The target was the bacterial toxin Y4kP.

Target sequence: MRLIWTRRYLRELDAIGVYIAERNPRAAAKVVRAIHQTTARLLSDNPHLGRSGEIEGTRELVVPGLPYIVAYRVTEEQVDIVFVQHAAREWPDDA

Starting nanobody, numbered sequentially along the chain: QVQLQESGGGLVQPGGSLRLSCAASGTDVDGKSFGWYRQAPGKERELVASILIGDIELYAESVEGRFTISRDNVKNTLYLQMNSLKPEDTAMYYCRDLNTGSWGQGTQVTVSS

Here is the predicted structure of the unmutated complex.
């Protein structure tokens, strides 16, 4: 099934990368690519894999192994990847 | 006003290479996000490559390993290096400023024997 990557998703993915790169530039690229590639693979194979989203008409994919949620919409012809965000939880303080 | 001008398209045989250019004005390519899209006849535009603020490159699965997106901040130009071209890569190629949504006019790539 065809995936449509919205500008909102790409900007938010970009913001995630910038945030991580402040501490670890190599980790930033790894995480950003993992979010994008995992989303592409899982939702191409099974667009109903995610749970019902908080916003009406959306579904949410919890990215396996990472604290990120991808919101998307499924139509008859395509899957729109609407946004990505951290799972609304601060990272543990490892001091 | 953001303006994007693509060039470098053409006719090439399968297995060949092309390098597309996207000259930008009214915006800087440095520190911003850009994408290359393509549209084959009768199909919707699809994102094939993007380069994010941190120079993180993302690719569609269909072009991974064959296409490379890059930028030249001195020339204020975005590039798409396309290697090992296939007939399925035939399309109009567009660059896009992902922050403003502005499109270029497109450059035709035709891969045919």
């Amino acid at each position: 099934m065809r995936l449509i990557w919205t500008r909102r998703y790409l900007r938010e993915l970009d913001a995630i990368g910038v945030y991580i790169a402040e501490r670890n530039p190599r980790a930033a690229a790894k995480v950003v690519r993992a979010i994008h590639q995992t989303t592409a693979r899982l939702l191409s194979d099974n667009p109903h894999l995610g749970r019902s989203g908080e916003i009406e008409g959306t579904r949410e994919l919890v990215v396996p192994g990472l604290p990120y949620i991808v919101a998307y919409r499924v139509t008859e012809e395509q899957v729109d990847i609407v946004f990505v965000q951290h799972a609304a939880r601060e990272w543990p303080d490892d001091a | 006003q953001v303006q994007l001008q693509e060039s470098g398209g053409g006719l090439v045989q399968p297995g060949g290479s092309l390098r597309l250019s996207c000259a930008a004005s009214g915006t800087d390519v440095d520190g911003k996000s850009f994408g290359w899209y393509r549209q084959a006849p009768g199909k919707e535009r699809e994102l094939v490559a993007s380069i994010l603020i941190g120079d993180i490159e993302l690719y569609a699965e269909s072009v991974e390993g064959r296409f490379t997106i890059s930028r030249d901040n001195v020339k204020n130009t975005l590039y798409l290096q396309m290697n090992s071209l296939k007939p399925e890569d035939t399309a109009m190629y567009y660059c896009r400023d992902l922050n403003t949504g502005s499109w270029g006019q497109g450059t035709q790539v035709t891969v045919s024997s």

All structures and binding outcomes here were predicted, not measured.

Round 1 changed L to I at position 58 in the binder's CDR2, where leucine lay against target R33 and H36. On this prediction, the edit would make binding weaker. No reliable pose emerged, but the residues differ mainly in branching, so shape probably mattered.

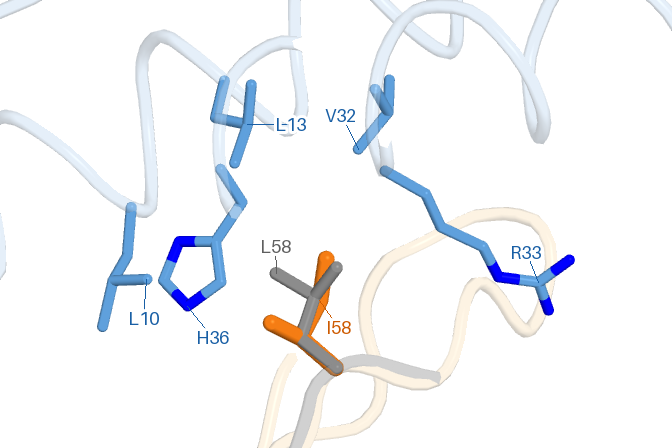
L to I at position 58, overlaid on the parent pose near target R33 and H36, with the old side chain gray, the new one orange and target residues blue. Throughout, dashed lines are the polar contacts of just the one model drawn; the text follows the consensus of the predictions, so the two can differ.

Round 2 changed I to K at position 53 in CDR2. The isoleucine touched target D14 and V18 and had a backbone hydrogen bond to D14. What the edit did to predicted binding was weaken it greatly. The variant could not be placed with confidence, leaving the loss unexplained.

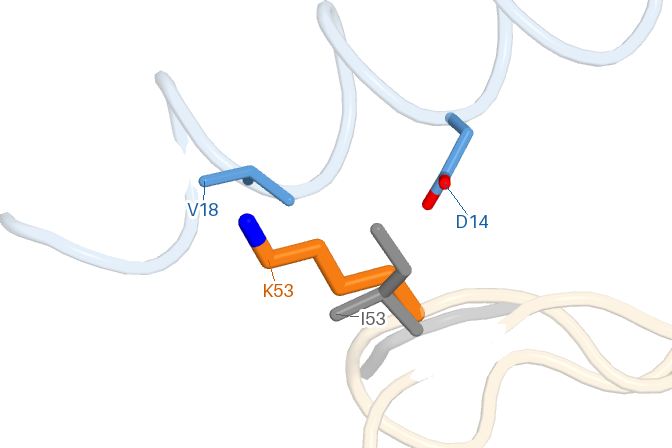
I to K at position 53, overlaid on the parent pose near target D14 and V18.

Round 3 changed I to D at position 56, a CDR2 residue resting on target A29 and V32. Relative to the parent sequence, the edit was likely very detrimental to binding. The pose was uncertain, but burying a charge against these nonpolar residues would plausibly be costly.

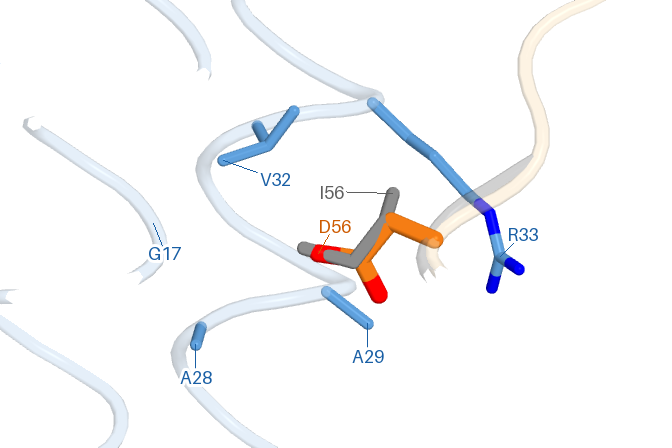
I to D at position 56, overlaid on the parent pose near target A29 and V32.

Round 4 combined L to W at position 52 in CDR2 with T to E at position 100 in CDR3. The leucine contacted target D14, and the threonine grazed target R7. The resulting complex was likely much looser than with the parent sequence. There was no dependable pose. Tryptophan may have been too bulky, though neither edit was tested alone.

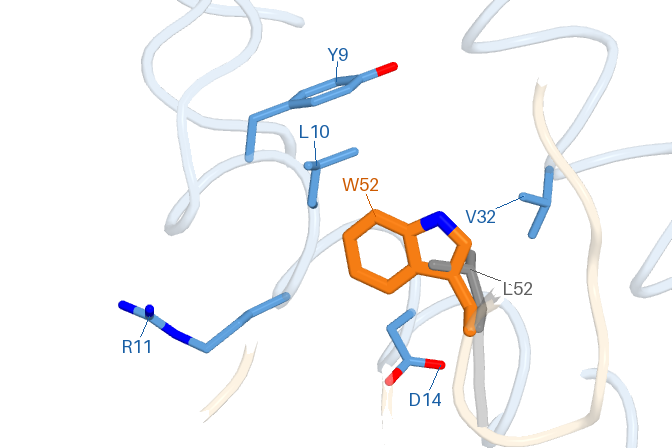
L to W at position 52, overlaid on the parent pose near target L10, D14 and V32.

Round 5 changed F to M at position 34, a CDR1 residue with no lasting target contact. The edit appeared detrimental to predicted binding. Methionine made no lasting contact either, but the binder shifted, and its E44, L47 and I53 lost their packing against target R2, W5 and D14, respectively. The phenylalanine may have supported the binding face from within.

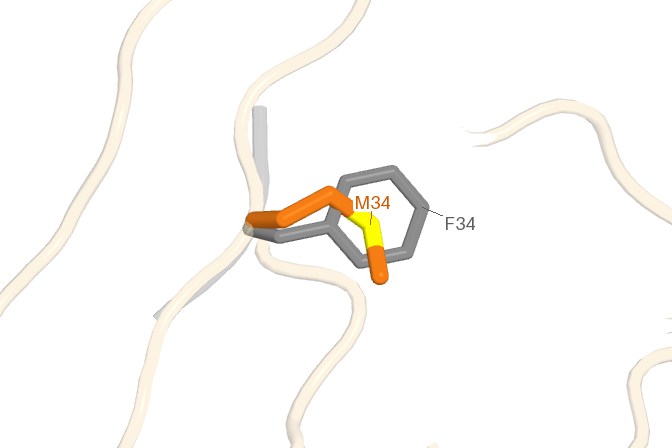
F to M at position 34, with the parent binder overlaid on the variant's pose.

Round 6 changed L to T at position 52, where leucine leaned on target D14. On this prediction, the edit would make binding far weaker. No trustworthy pose was found, but threonine may have been too short to fill the leucine's space.

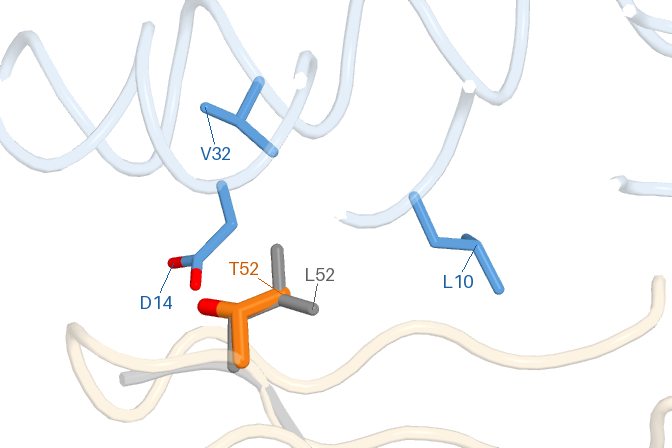
L to T at position 52, overlaid on the parent pose near target L10, D14 and V32.

Round 7 changed I to L at positions 53 and 56, T to V at position 100 and G to P at position 101. The isoleucines covered target D14, V18, A29 and V32, while both CDR3 residues brushed target R7. What the edits did to modelled binding was weaken it sharply. Without a reliable pose or separate tests, no single edit could be blamed.

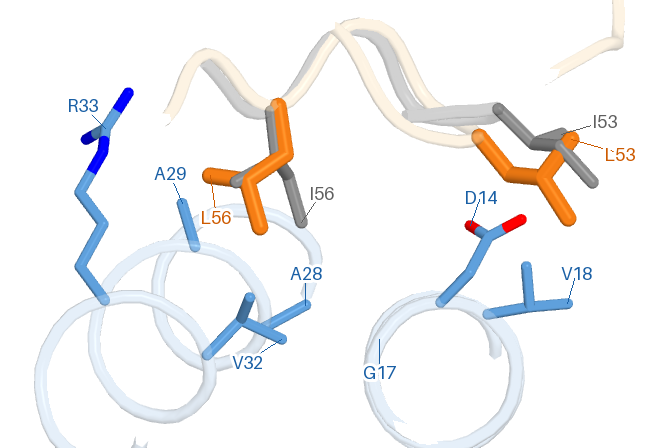
I to L at positions 53 and 56, overlaid on the parent pose near target D14, V18, A29 and V32.

Round 8 changed D to T at position 28 in CDR1, E to T at position 57 in CDR2, and, in CDR3, L to I at position 98 and G to D at position 101. Binder D28 had no regular contact, E57 had a backbone hydrogen bond to target R33, L98 touched target L10, and G101 skimmed target R7. Relative to the parent sequence, the set was likely beneficial for binding, and it was carried forward.

Binder T57 added a further hydrogen bond to target R33, I98 kept target L10 and gained a backbone hydrogen bond to target R7, and D101 settled against that arginine. Binder T28 still made no regular contact. Better engagement of the arginines probably helped, although no edit was isolated.

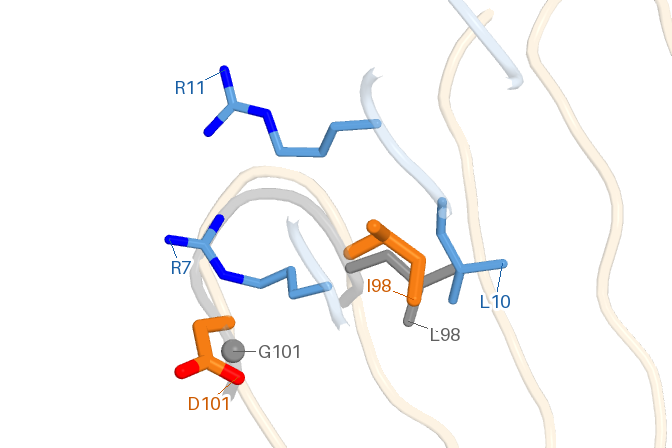
L to I at position 98 and G to D at position 101, near target R7, L10 and R11.

Round 9 changed I to D at position 98, where isoleucine met target L10 and had the backbone bond to target R7. The complex was likely far looser than with the parent sequence. Aspartate only grazed target R11, and the binder moved, gaining contact with target G17 but losing a hydrogen bond to D14 and packing against W5 and D14. Target L10 probably needed a nonpolar partner.

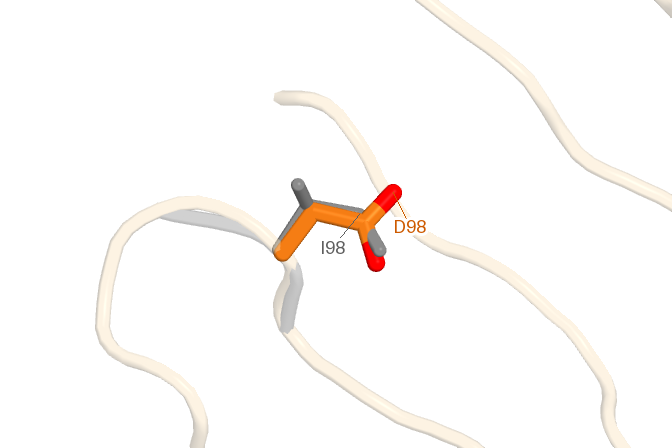
I to D at position 98, with the parent binder overlaid on the variant's pose.

Round 10 paired L to I at position 58 with D to G at position 101. The leucine touched target R33 and H36, and the aspartate touched target R7. The pair appeared highly detrimental to predicted binding. Isoleucine kept only H36, and glycine hardly reached R7, so reduced contact with either arginine could have contributed.

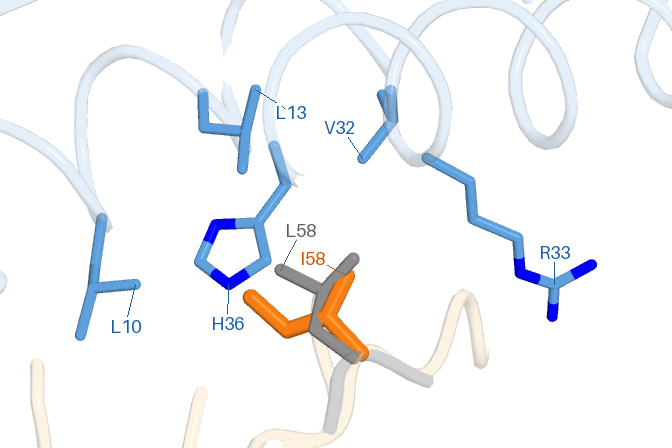
L to I at position 58, near target L13, R33 and H36.

Round 11 changed S to T at position 33 in CDR1, L to T at position 52, I to K at position 53 and R to L at position 96 in CDR3. The serine hydrogen-bonded to target D14, which both CDR2 residues also touched, and the arginine lay against target R7. On this prediction, the edits would make binding much weaker. The pose was unresolved. Threonine at position 52 had fared badly alone and may have contributed again.

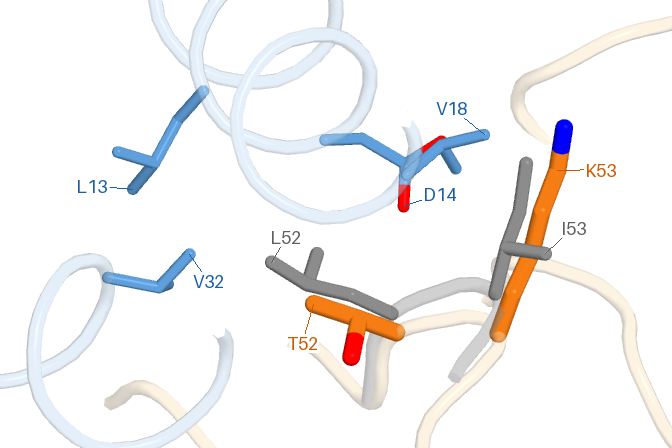
I to K at position 53 and L to T at position 52, near target L13, D14 and V18.

Round 12 changed L to H at position 52, I to L at position 56, N to D at position 99 and D to W at position 101. The CDR2 pair touched target D14, A29 and V32. In CDR3, the asparagine had a backbone hydrogen bond to target R7, which the aspartate also contacted. What the edits did to computed binding was weaken it severely. No credible pose was available to show why.

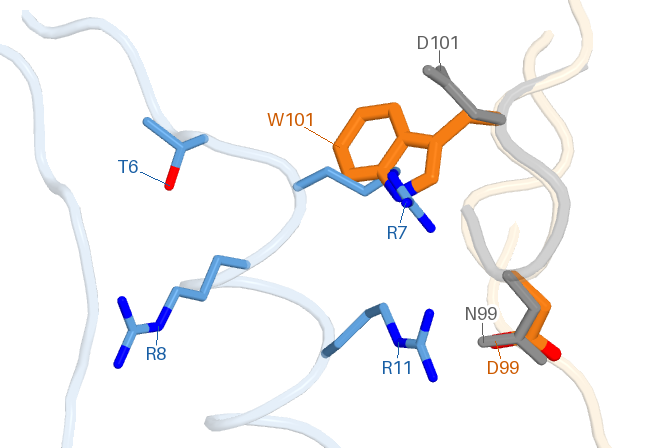
D to W at position 101 and N to D at position 99, overlaid on the parent pose near target R7, R8 and R11.

Round 13 changed S to I at position 33, where serine hydrogen-bonded to target D14. Relative to the parent sequence, the edit was likely beneficial for binding, and it was kept. Isoleucine traded the hydrogen bond for packing against target R11 and D14. Binder I98 gained packing and D101 a salt bridge with target R7, while binder I53 lost target V18. The added surface contact and charge pairing plausibly outweighed the losses.

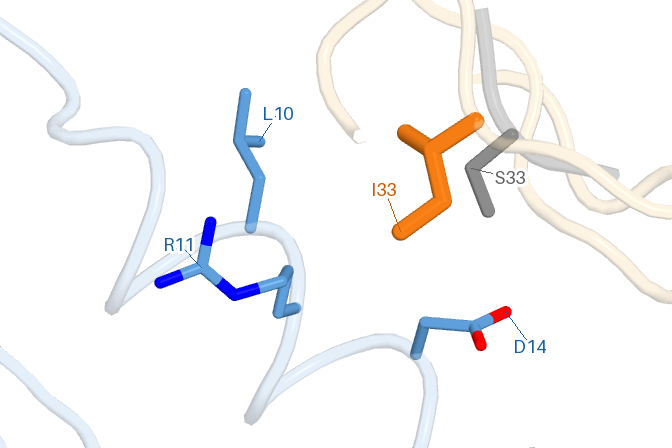
S to I at position 33, near target L10, R11 and D14.

Round 14 changed L to H at position 52, where leucine rested on target D14. The complex was likely about as tight as with the parent sequence, which was retained. Histidine touched target L10 and D14 and hydrogen-bonded to D14. Elsewhere, contacts formed with target V18 and V32, while others with R2 and R33 disappeared. These gains and losses may have cancelled.

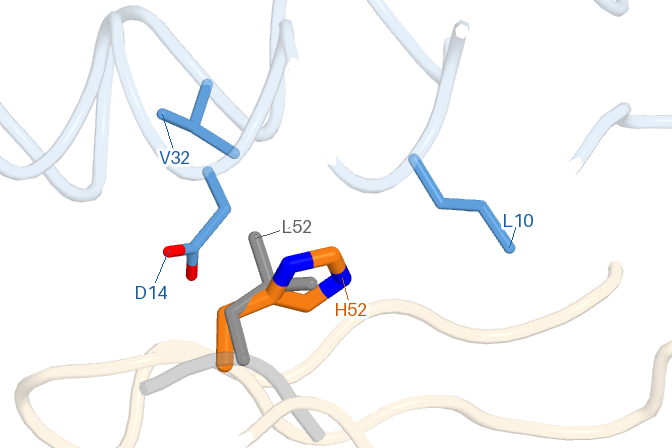
L to H at position 52, near target L10, D14 and V32.

Round 15 combined I to L at position 53 with R to L at position 96. The isoleucine engaged target D14, and the arginine lay against target R7 despite their like charges. The pair appeared very detrimental to modelled binding. Both leucines kept those partners, and binder L53 also reached target V18, but packing against target R2 and R33 and a hydrogen bond to R33 were lost elsewhere. Those indirect losses may have mattered, and either edit could have caused them.

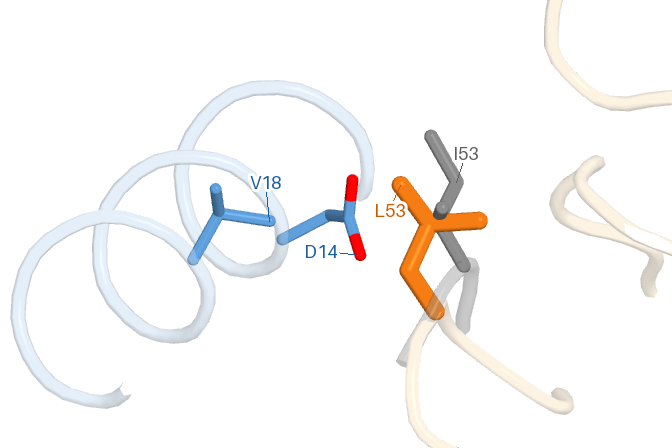
I to L at position 53, near target D14 and V18.

Round 16 changed R to A at position 96, the arginine beside target R7. On this prediction, the edit would make binding far weaker. Alanine had no stable target contact, and binder I56 lost target R33. Arginines can stack against each other, and this packing was probably worth more than relief from charge repulsion.

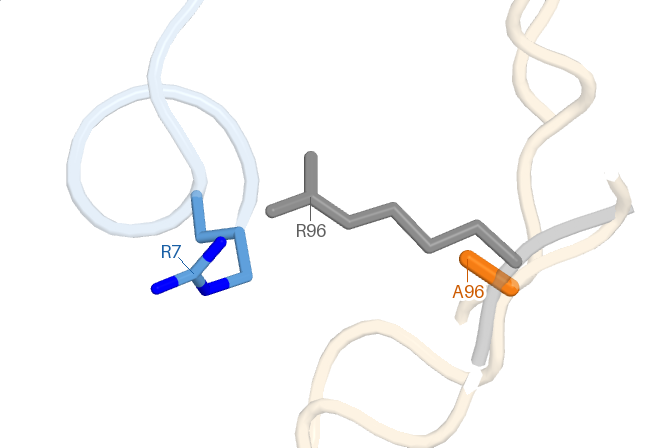
R to A at position 96, near target R7.

Round 17 paired I to K at position 53 with L to I at position 58. The isoleucine had packing and a backbone hydrogen bond with target D14, and the leucine touched target R33 and H36. What the pair did to predicted binding was strengthen it, and both edits were kept.

Binder K53 preserved the contacts with target D14, added a salt bridge to it and reached target V18. Binder I58 exchanged target R33 for L13, which binder L52 now also touched. Binder I56 lost target R33, and binder N99 lost its backbone bond to target R7. The salt bridge and nonpolar packing probably helped. Each edit had fared worse alone in the starting design, so the benefit presumably depended on their pairing or on the intervening edits.

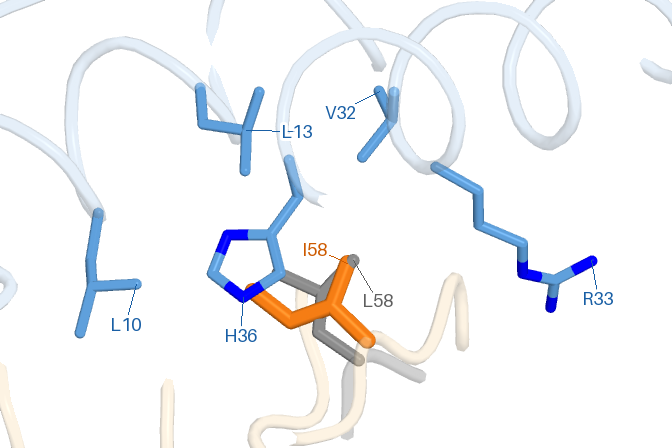
L to I at position 58, near target L13, R33 and H36.

The round 17 design was the best overall, predicted to bind far better than the start. It carried T28, I33, K53, T57, I58, I98 and D101.

Final sequence: QVQLQESGGGLVQPGGSLRLSCAASGTTVDGKIFGWYRQAPGKERELVASILKGDITIYAESVEGRFTISRDNVKNTLYLQMNSLKPEDTAMYYCRDINTDSWGQGTQVTVSS

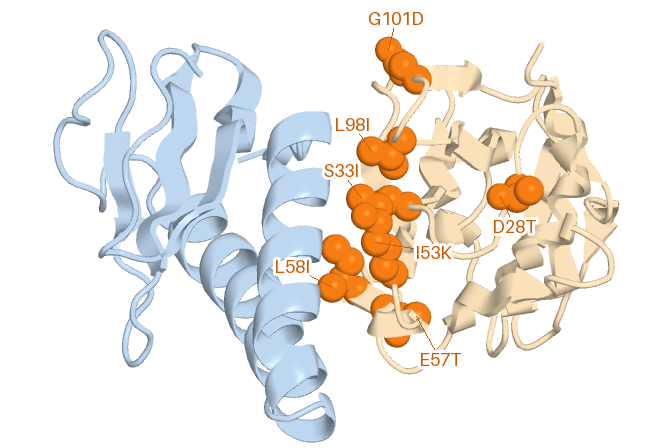
The final complex, with the target pale blue, the binder pale orange and side chains that differ from the start as orange spheres.

The predictions favored nonpolar side chains along the target's helices: binder I33 against target R11 and D14, I56 against target A28, A29 and V32, I58 against target L13 and H36, and I98 against target R7 and L10. Binder position 52 suited a medium-sized leucine or histidine. The favored polar contacts, all from edits made in combination, were salt bridges from binder K53 to target D14 and binder D101 to target R7, and hydrogen bonds from binder T57 to target R33. Binder R96 was best kept against target R7, while framework E44 and R45 held target R2 and framework L47 covered target W5.

In the binder, the predictions disfavored aspartate at positions 56 and 98, threonine at 52, alanine at 96 and methionine at 34. They favored K53 and I58 only when introduced together into the already edited parent sequence.